The target is a site-specific integrase from Mycobacteriaceae, possibly just one domain of it.

Target sequence: MLTHEQFDILQVSTTEYWWEFQEFLVASGCRWSEATALQPAEHIDERKGTVKIRQAWKYSPGKGYYLGSPKTKRSRREIDIPDRILSRVDFPKDWMFLNRQGGPVRYHGYKRRVWDPAVERSGPLSPPTPHDLRHTCASWLLLAGVPITVVSHHLGHENIRITVDTYGDVDRHGDVVAQPRRHCGAPGRRRVHM

Starting minibinder: MSVKYKLEVDVYDIVIKKEIEIKIDKPRQHLSFPVKDKKGREYIAKVLLVRKIEKGKLKFVAVVRVYKNGILMDRVKKIIEV

Backbone model:
Amino acid sequence: MLTHEQFDILQVSTTEYWWEFQEFLVASGCRWSEATALQPAEHIDERKGTVKIRQAWKYSPGKGYYLGSPKTKRSRREIDIPDRILSRVDFPKDWMFLNRQGGPVRYHGYKRRVWDPAVERSGPLSPPTPHDLRHTCASWLLLAGVPITVVSHHLGHENIRITVDTYGDVDRHGDVVAQPRRHCGAPGRRRVHM
Amino acid sequence: MSVKYKLEVDVYDIVIKKEIEIKIDKPRQHLSFPVKDKKGREYIAKVLLVRKIEKGKLKFVAVVRVYKNGILMDRVKKIIEV
Repeated sequence: MLTHEQFDILQVSTTEYWWEFQEFLVASGCRWSEATALQPAEHIDERKGTVKIRQAWKYSPGKGYYLGSPKTKRSRREIDIPDRILSRVDFPKDWMFLNRQGGPVRYHGYKRRVWDPAVERSGPLSPPTPHDLRHTCASWLLLAGVPITVVSHHLGHENIRITVDTYGDVDRHGDVVAQPRRHCGAPGRRRVHM
Repeated sequence: MSVKYKLEVDVYDIVIKKEIEIKIDKPRQHLSFPVKDKKGREYIAKVLLVRKIEKGKLKFVAVVRVYKNGILMDRVKKIIEV
């Protein structure tokens, strides 16, 4: 999991071409197979400011990569994405995020050619992986006082227990804020400033 | 050694215009100052300046974050060539 500062340093240590992709991954908390299967014409609702998670990349020996349904029923979801991210989507694209050859972004190629060099340039970190941006999303939402049930839905967890078992330590170590905070209709609770 | 730079960015529908001092010899710098939106509501702007050398040229990337009551509202990045 990255702090806001650790993410910023990593992002600016990456070439500018990839900044929007990294921003989306950390804001959405999408699985790689979900994020890289987004098609703007089908899955972006600009009026609502939302993204519909309706398909994900699958892989099998013999077939290679192919599109399929998200892993579980709860993985089919609609998530809120900041307008500043959605406004950067170019209209005539097959995929929301493209590799430099105009195709879908593949995890191992991205990690080797883009991510790992950026981690090296960002200095001494416990070396994160691109998957850690999903964990980072969850951590930031919890520390901002978003209820764990809302976080569970945002991440598409089949069972809220997955969210609690994975991120319960973040909630346990959070500080209580003297001022009330409201997020996505969450009940009023005191949260510590992050 | 430092240079003065007039930072102009839009973050969270807030127009930020702030003269900042960039210390050329520091690889990372942090700044913090209050800002107001068009309705006069107060926020905190935090700026991280990261020095980069790209194609032999010295650049800074300013990551500008706006907070309300400790909650990150929005962020943008701006490239500064000096």

All structures and outcomes here are computational predictions, and none of the estimated effects on binding has been measured experimentally.

The first variant changed K to L at position 68 of the binder, a strand 5 residue with no lasting target contact. In simulations of the complex, it was predicted to bind about as favorably as the starting design, which remained the template. The binder moved somewhat, but L68 made no steady contact either, which probably explains the indifference.

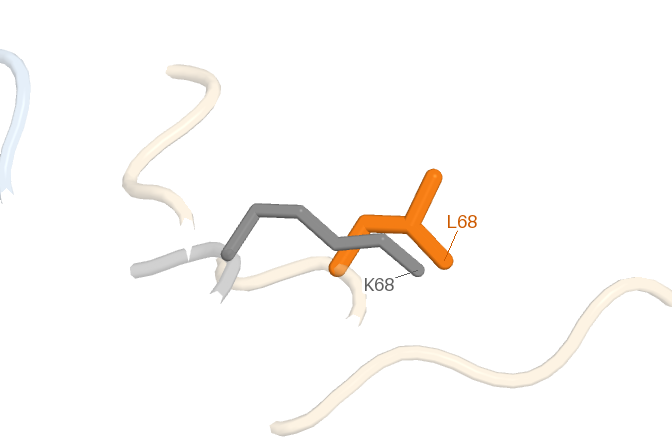
K to L at binder position 68, with the old side chain gray and the new one orange; target residues are blue in the close-ups, but none is near enough to appear here. Dashes in these pictures mark polar contacts in a single prediction; the discussion ignores those that don't recur across predictions.

Next came K to D at position 68 with L to H at position 72. K68 was not engaged with the target, and L72, on strand 6, only grazed target H4. My guess from the models is that the pair strengthened binding, and it became the template. H72 rested against target H4, while D68 made no steady contact. As the binder resettled, its L48 met target D8 and its R28 left target I9. Contact between the two histidine rings is a plausible explanation, though the mutations were not separated.

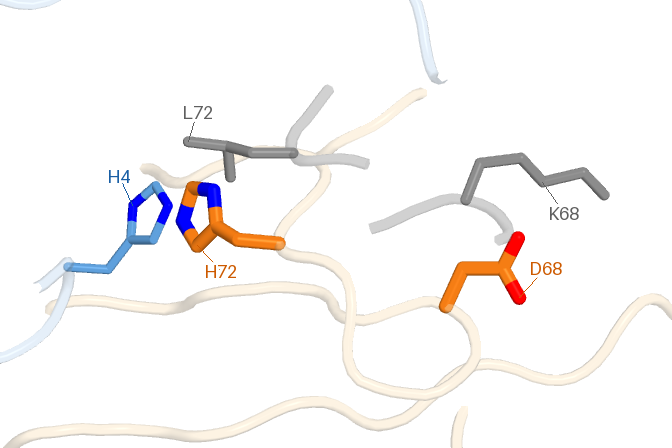
L to H at position 72 and K to D at position 68, with target H4.

Another variant combined L to E at position 48 with R to A at position 75. L48, on strand 4, lay against target D8 and I9. R75, on strand 6, hydrogen-bonded to target H4, touched F7 and W140, and formed a salt bridge with D8. With these mutations, the modeled binder appeared to bind far less tightly, and the template stayed. No reliable placement emerged. Adding a carboxylate near target D8 and removing its positive partner could both have hurt.

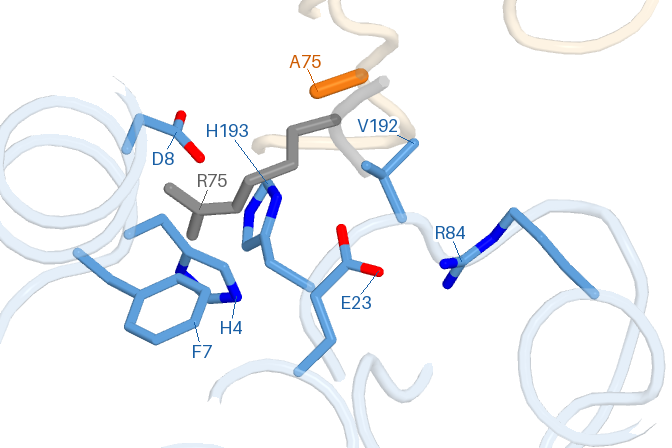
R to A at position 75, with target residues including H4, F7, D8 and E23.

V to I at position 50 altered a strand 4 residue that touched target V12. The predicted interaction benefited, and this variant became the template. I50 reached both I9 and V12 of the target. In the adjusted complex, binder R28 regained target I9, H30 leaned on target E5, and K52 added a hydrogen bond to the backbone of target T14, although L48 loosened from target D8. The extra methylene probably filled out a small hydrophobic patch while keeping the beta branching that suits a strand.

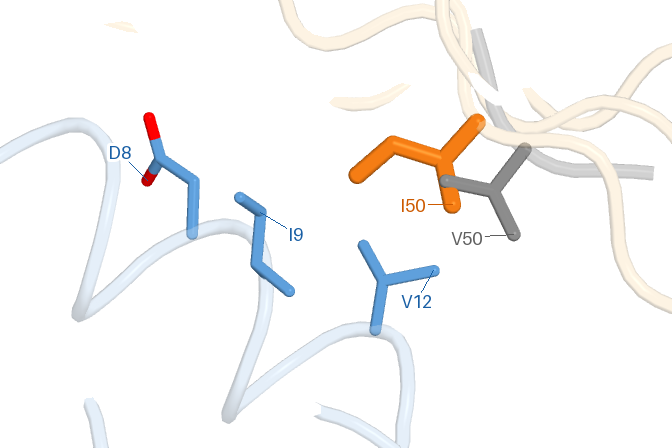
V to I at position 50, with target D8, I9 and V12.

I to V at position 50 was then paired with V to P at position 63. I50 spanned target I9 and V12, and V63, on strand 5, sat against target D8. In simulations, this variant was predicted to bind much less favorably than the template and was dropped. V50 reached only V12, while P63 touched D8 and V12. The binder shifted, losing the contacts of R28 with target I9 and K52 with target T14. Besides undoing the earlier gain, the variant put a proline in a strand, removing a backbone hydrogen-bond donor and possibly distorting the sheet.

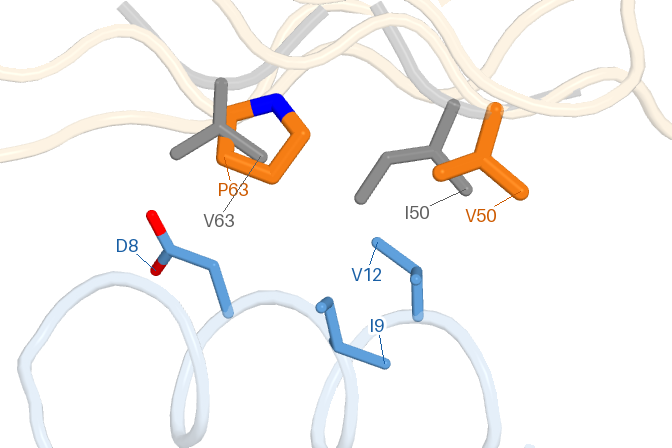
I to V at position 50 and V to P at position 63, with target D8, I9 and V12.

The following variant carried L to I at position 48 and K to L at position 52, both on strand 4. In this template, L48 touched target E5 and I9, and K52 hydrogen-bonded to the backbone of target V12 and T14. I would predict that the pair weakened binding, so it was not kept. I48 retained the same partners, but L52 merely lay against V12, and binder H30 lost its packing with target E5. Leucine's side chain cannot donate hydrogen bonds, making position 52 the likelier, though unproven, cause.

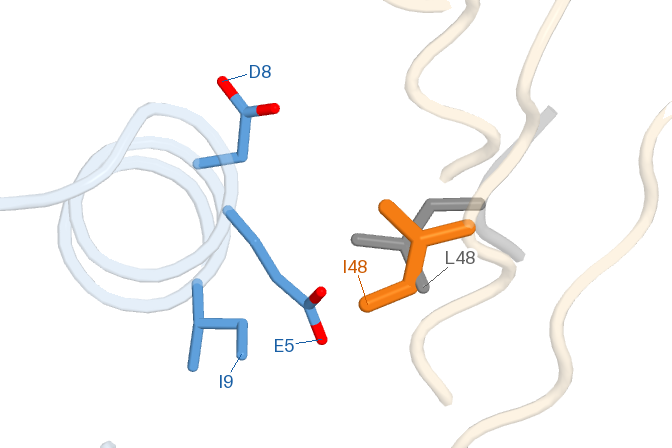
L to I at position 48, with target E5, D8 and I9.

R to E at position 75 and K to Y at position 77 changed two strand 6 residues. R75 contacted target H4, F7 and W140 and formed salt bridges with D8 and E23. K77 hydrogen-bonded to target Q11, lay along Q11 and W19, and also paired with E23. With both mutations, the modeled binder appeared to hold far less tightly, and the template was unchanged. The prediction could not settle on a trustworthy complex. Replacing two positive side chains with a negative and a neutral one probably suited this acidic surface poorly.

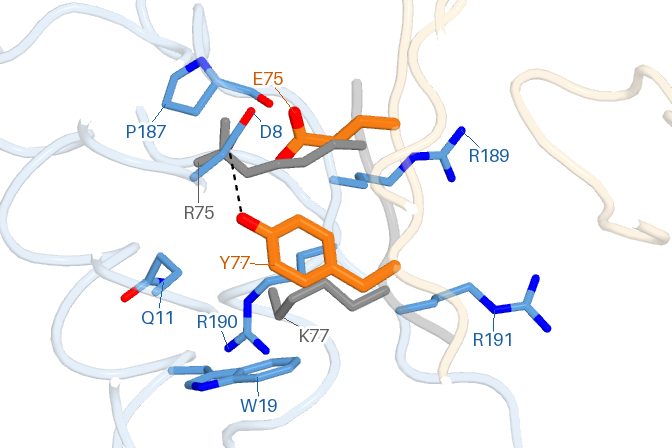
R to E at position 75 and K to Y at position 77, with target residues including D8, Q11 and W19.

Then came R to K at position 41 and K to R at position 77. R41, on strand 4, had no persistent target partner, whereas K77 engaged target Q11, W19 and E23. The computed interaction was essentially unaffected, and the template stayed. K41 remained unengaged, and R77 reproduced the lysine's contacts, though it came near the like-charged target R88. Binder H30 and K52 each lost a contact as the binder moved. Either long, positive side chain seemed able to serve at 77.

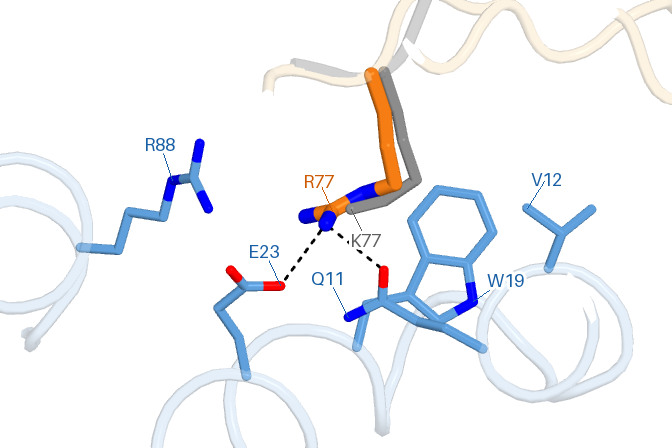
K to R at position 77, with target Q11, V12, W19, E23 and R88.

K to F at position 77 replaced that same partner of target Q11, W19 and E23, this time alone. The simulated variant was predicted to bind less favorably than the template and was discarded. F77 still rested on Q11 and W19, but the hydrogen bond and salt bridge were gone. Other losses included binder V61's contact with W19. Given that arginine was tolerated, this site probably needed a charged, hydrogen-bonding tip as well as a nonpolar surface.

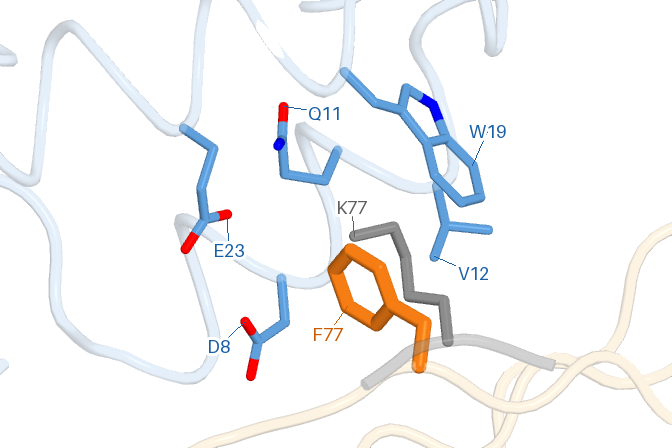
K to F at position 77, with target residues including Q11, W19 and E23.

H to F at position 30 changed a strand 3 residue that both touched and hydrogen-bonded to target E5. My guess from the modeling is that it weakened binding greatly, and the template kept its histidine. F30 found no steady partner, and the displaced binder also lost the contacts of K52 with target T14 and V61 with target W19. A phenyl ring offers a carboxylate no comparable hydrogen bond, so the mutation may have released an anchor that positioned the sheet.

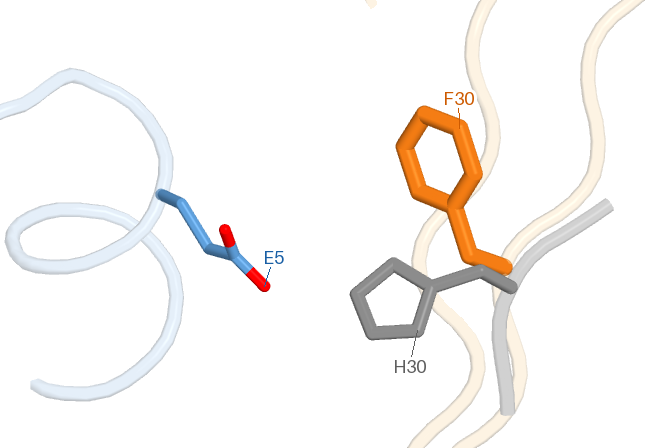
H to F at position 30, with target E5.

The next variant combined Y to F at position 43 with H to L at position 72. Y43, on strand 4, made no regular target contact, and H72 sat against target H4. With these mutations, the binder was predicted to bind less tightly, so neither was retained. F43 stayed unengaged, while L72 only brushed target H193. In the altered arrangement, binder R75 slipped off target F7 and W140. This again pointed toward histidine at 72, although an effect of position 43 could not be excluded.

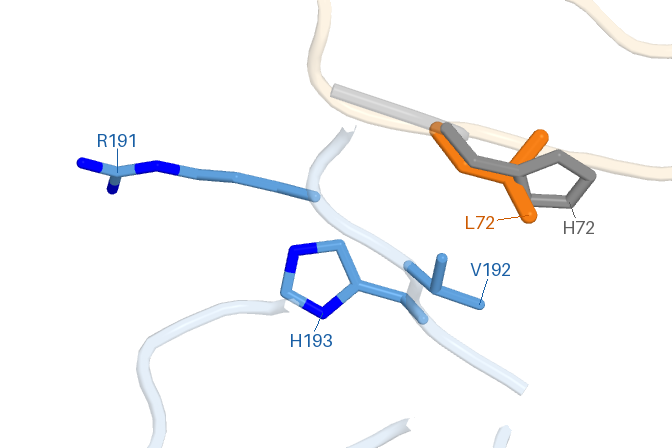
H to L at position 72, with the old binder laid onto the new pose and target R191, V192 and H193 shown.

V to Y at position 63 was tried with R to D at position 65. Both strand 5 residues faced target D8, V63 through packing and R65 through a salt bridge. The predicted interaction suffered badly, and the template stood. No dependable binding arrangement was found. Tyrosine may have been too bulky against the target helix, and aspartate would be expected to repel D8, but their effects could not be separated.

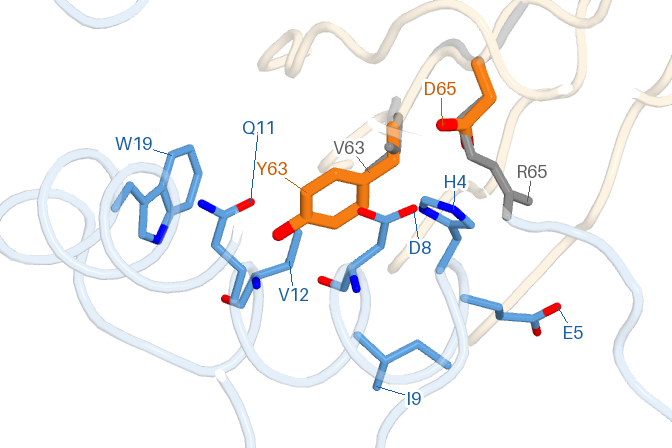
V to Y at position 63 and R to D at position 65, laid onto the earlier design's pose, with target residues including H4, E5 and D8.

Another variant carried R to Y at position 28 and Y to L at position 67. R28, on strand 3, touched target I9 and hydrogen-bonded to the backbone of target S122. Y67, on strand 5, had no steady target contact. In simulations, this variant was predicted to bind more favorably than the template and replaced it. Y28 kept the I9 contact without the hydrogen bond, and L67 remained unengaged. The binder resettled with R65 and R75 against target H4, while R65 lost its salt bridge to target D8 and R75 lost target F7 and E23. An aromatic ring may have covered I9 better, but these mixed changes do not clearly explain the gain or show which mutation supplied it.

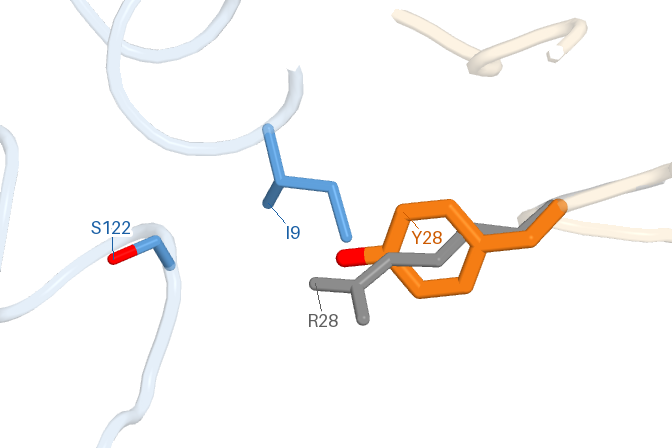
R to Y at position 28, with target I9 and S122.

K to M at position 52 was combined with H to F at position 72. K52 hydrogen-bonded to the backbone of target V12. H72 now touched target H4 and M194 and hydrogen-bonded to the backbone of H193. I would expect from the models that the pair weakened binding, and it was set aside. M52 simply rested on V12, and F72 kept only H4. Binder R65 regained its salt bridge with target D8, but both mutated positions lost hydrogen bonds to the target backbone, which probably mattered more.

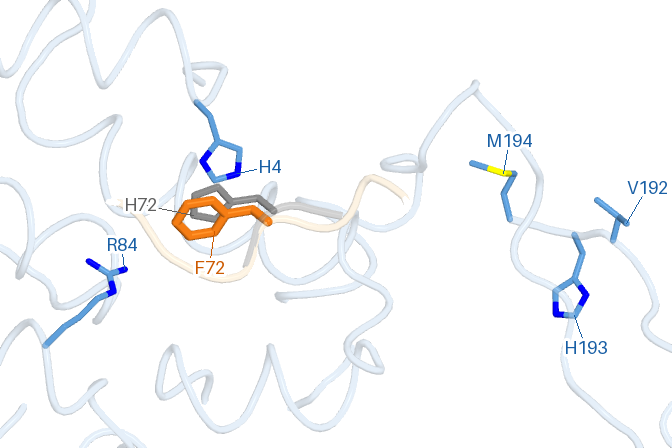
H to F at position 72, with target residues including H4, H193 and M194.

R to K at position 65 changed a residue that, in this template, lay against target H4. With this mutation, the modeled binder appeared to bind much less tightly, so arginine stayed. K65 formed a salt bridge with target D8 instead. Binder R75 regained target E23 but lost its packing against H4, and binder I71 lost target A144. Arginine's flat guanidinium group may have suited H4 better than lysine's amine, though the contacts hardly account for so large a drop.

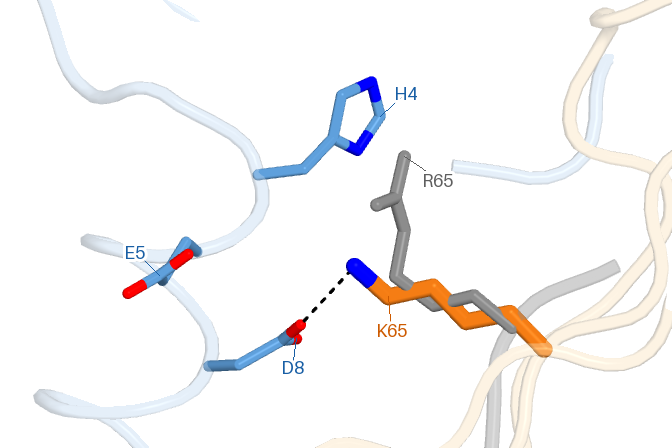
R to K at position 65, with target H4, E5 and D8.

Y to K at position 12 was paired with L to N at position 48. Y12, in a binder loop, rested against target H193, while L48 only skimmed target E5, D8 and I9. The modeled interaction suffered severely, and the template was retained. K12 had no steady partner. N48 hydrogen-bonded to target D8 and the backbone of E5, but the binder shifted, and its K77 lost both the packing with target Q11 and the salt bridge to E23. Those losses, or the missing aromatic contact with H193, may have outweighed the new bonds.

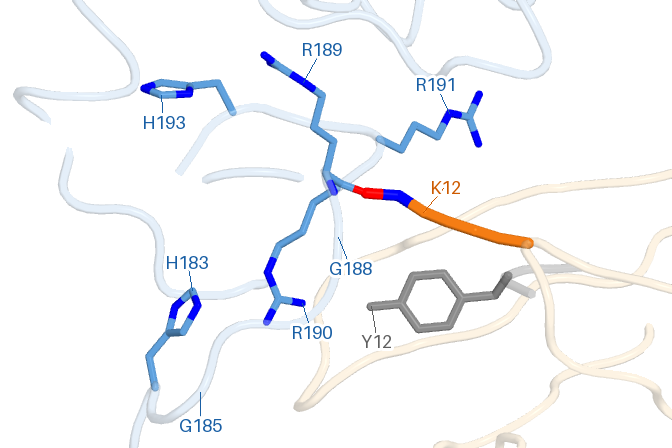
Y to K at position 12, with target residues including R189, R190, R191 and H193.

The best design overall therefore carried R to Y at position 28, V to I at 50, Y to L at 67, K to D at 68 and L to H at 72. It was predicted to bind far better than the starting design, with a confidently modeled interface.

Final sequence: MSVKYKLEVDVYDIVIKKEIEIKIDKPYQHLSFPVKDKKGREYIAKVLLIRKIEKGKLKFVAVVRVLDNGIHMDRVKKIIEV

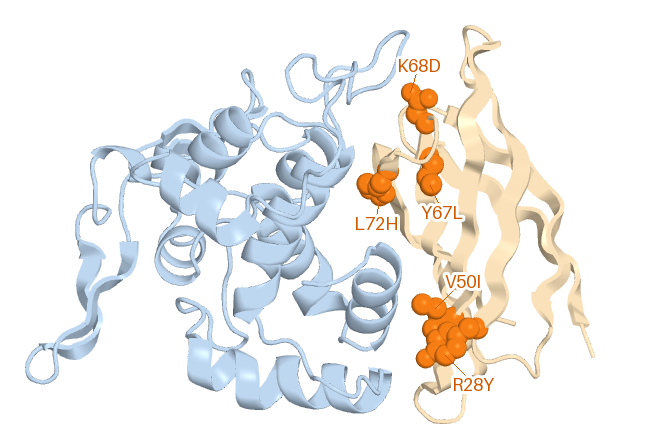
The whole final complex, with the target pale blue, the binder pale orange and side chains that differ from the start as orange spheres.

For this target, the predictions favored a sheet covering its hydrophobic residues I9, V12 and W19, with polar partners around them. On the binder, isoleucine at 50 did better than valine, and Y28 and V61 completed that cover. V63 sat against target D8, and variants with proline or tyrosine there fared badly, each alongside another mutation.

The favored polar partners were histidine at 30 for target E5, lysine at 52 for the target backbone at V12, arginine at 75 for target D8, and lysine or arginine at 77 for target Q11 and E23. Around target H4, the models preferred arginine over lysine at 65 and appeared to prefer histidine at 72, which joined binder Y12 in contacting the target's tail around H193. They argued against putting acidic residues at 48, 65 or 75, and against trading the hydrogen-bonding side chains at 30, 52, 72 and 77 for nonpolar ones. Of these warnings, only those for positions 30 and 77 rest on single mutations.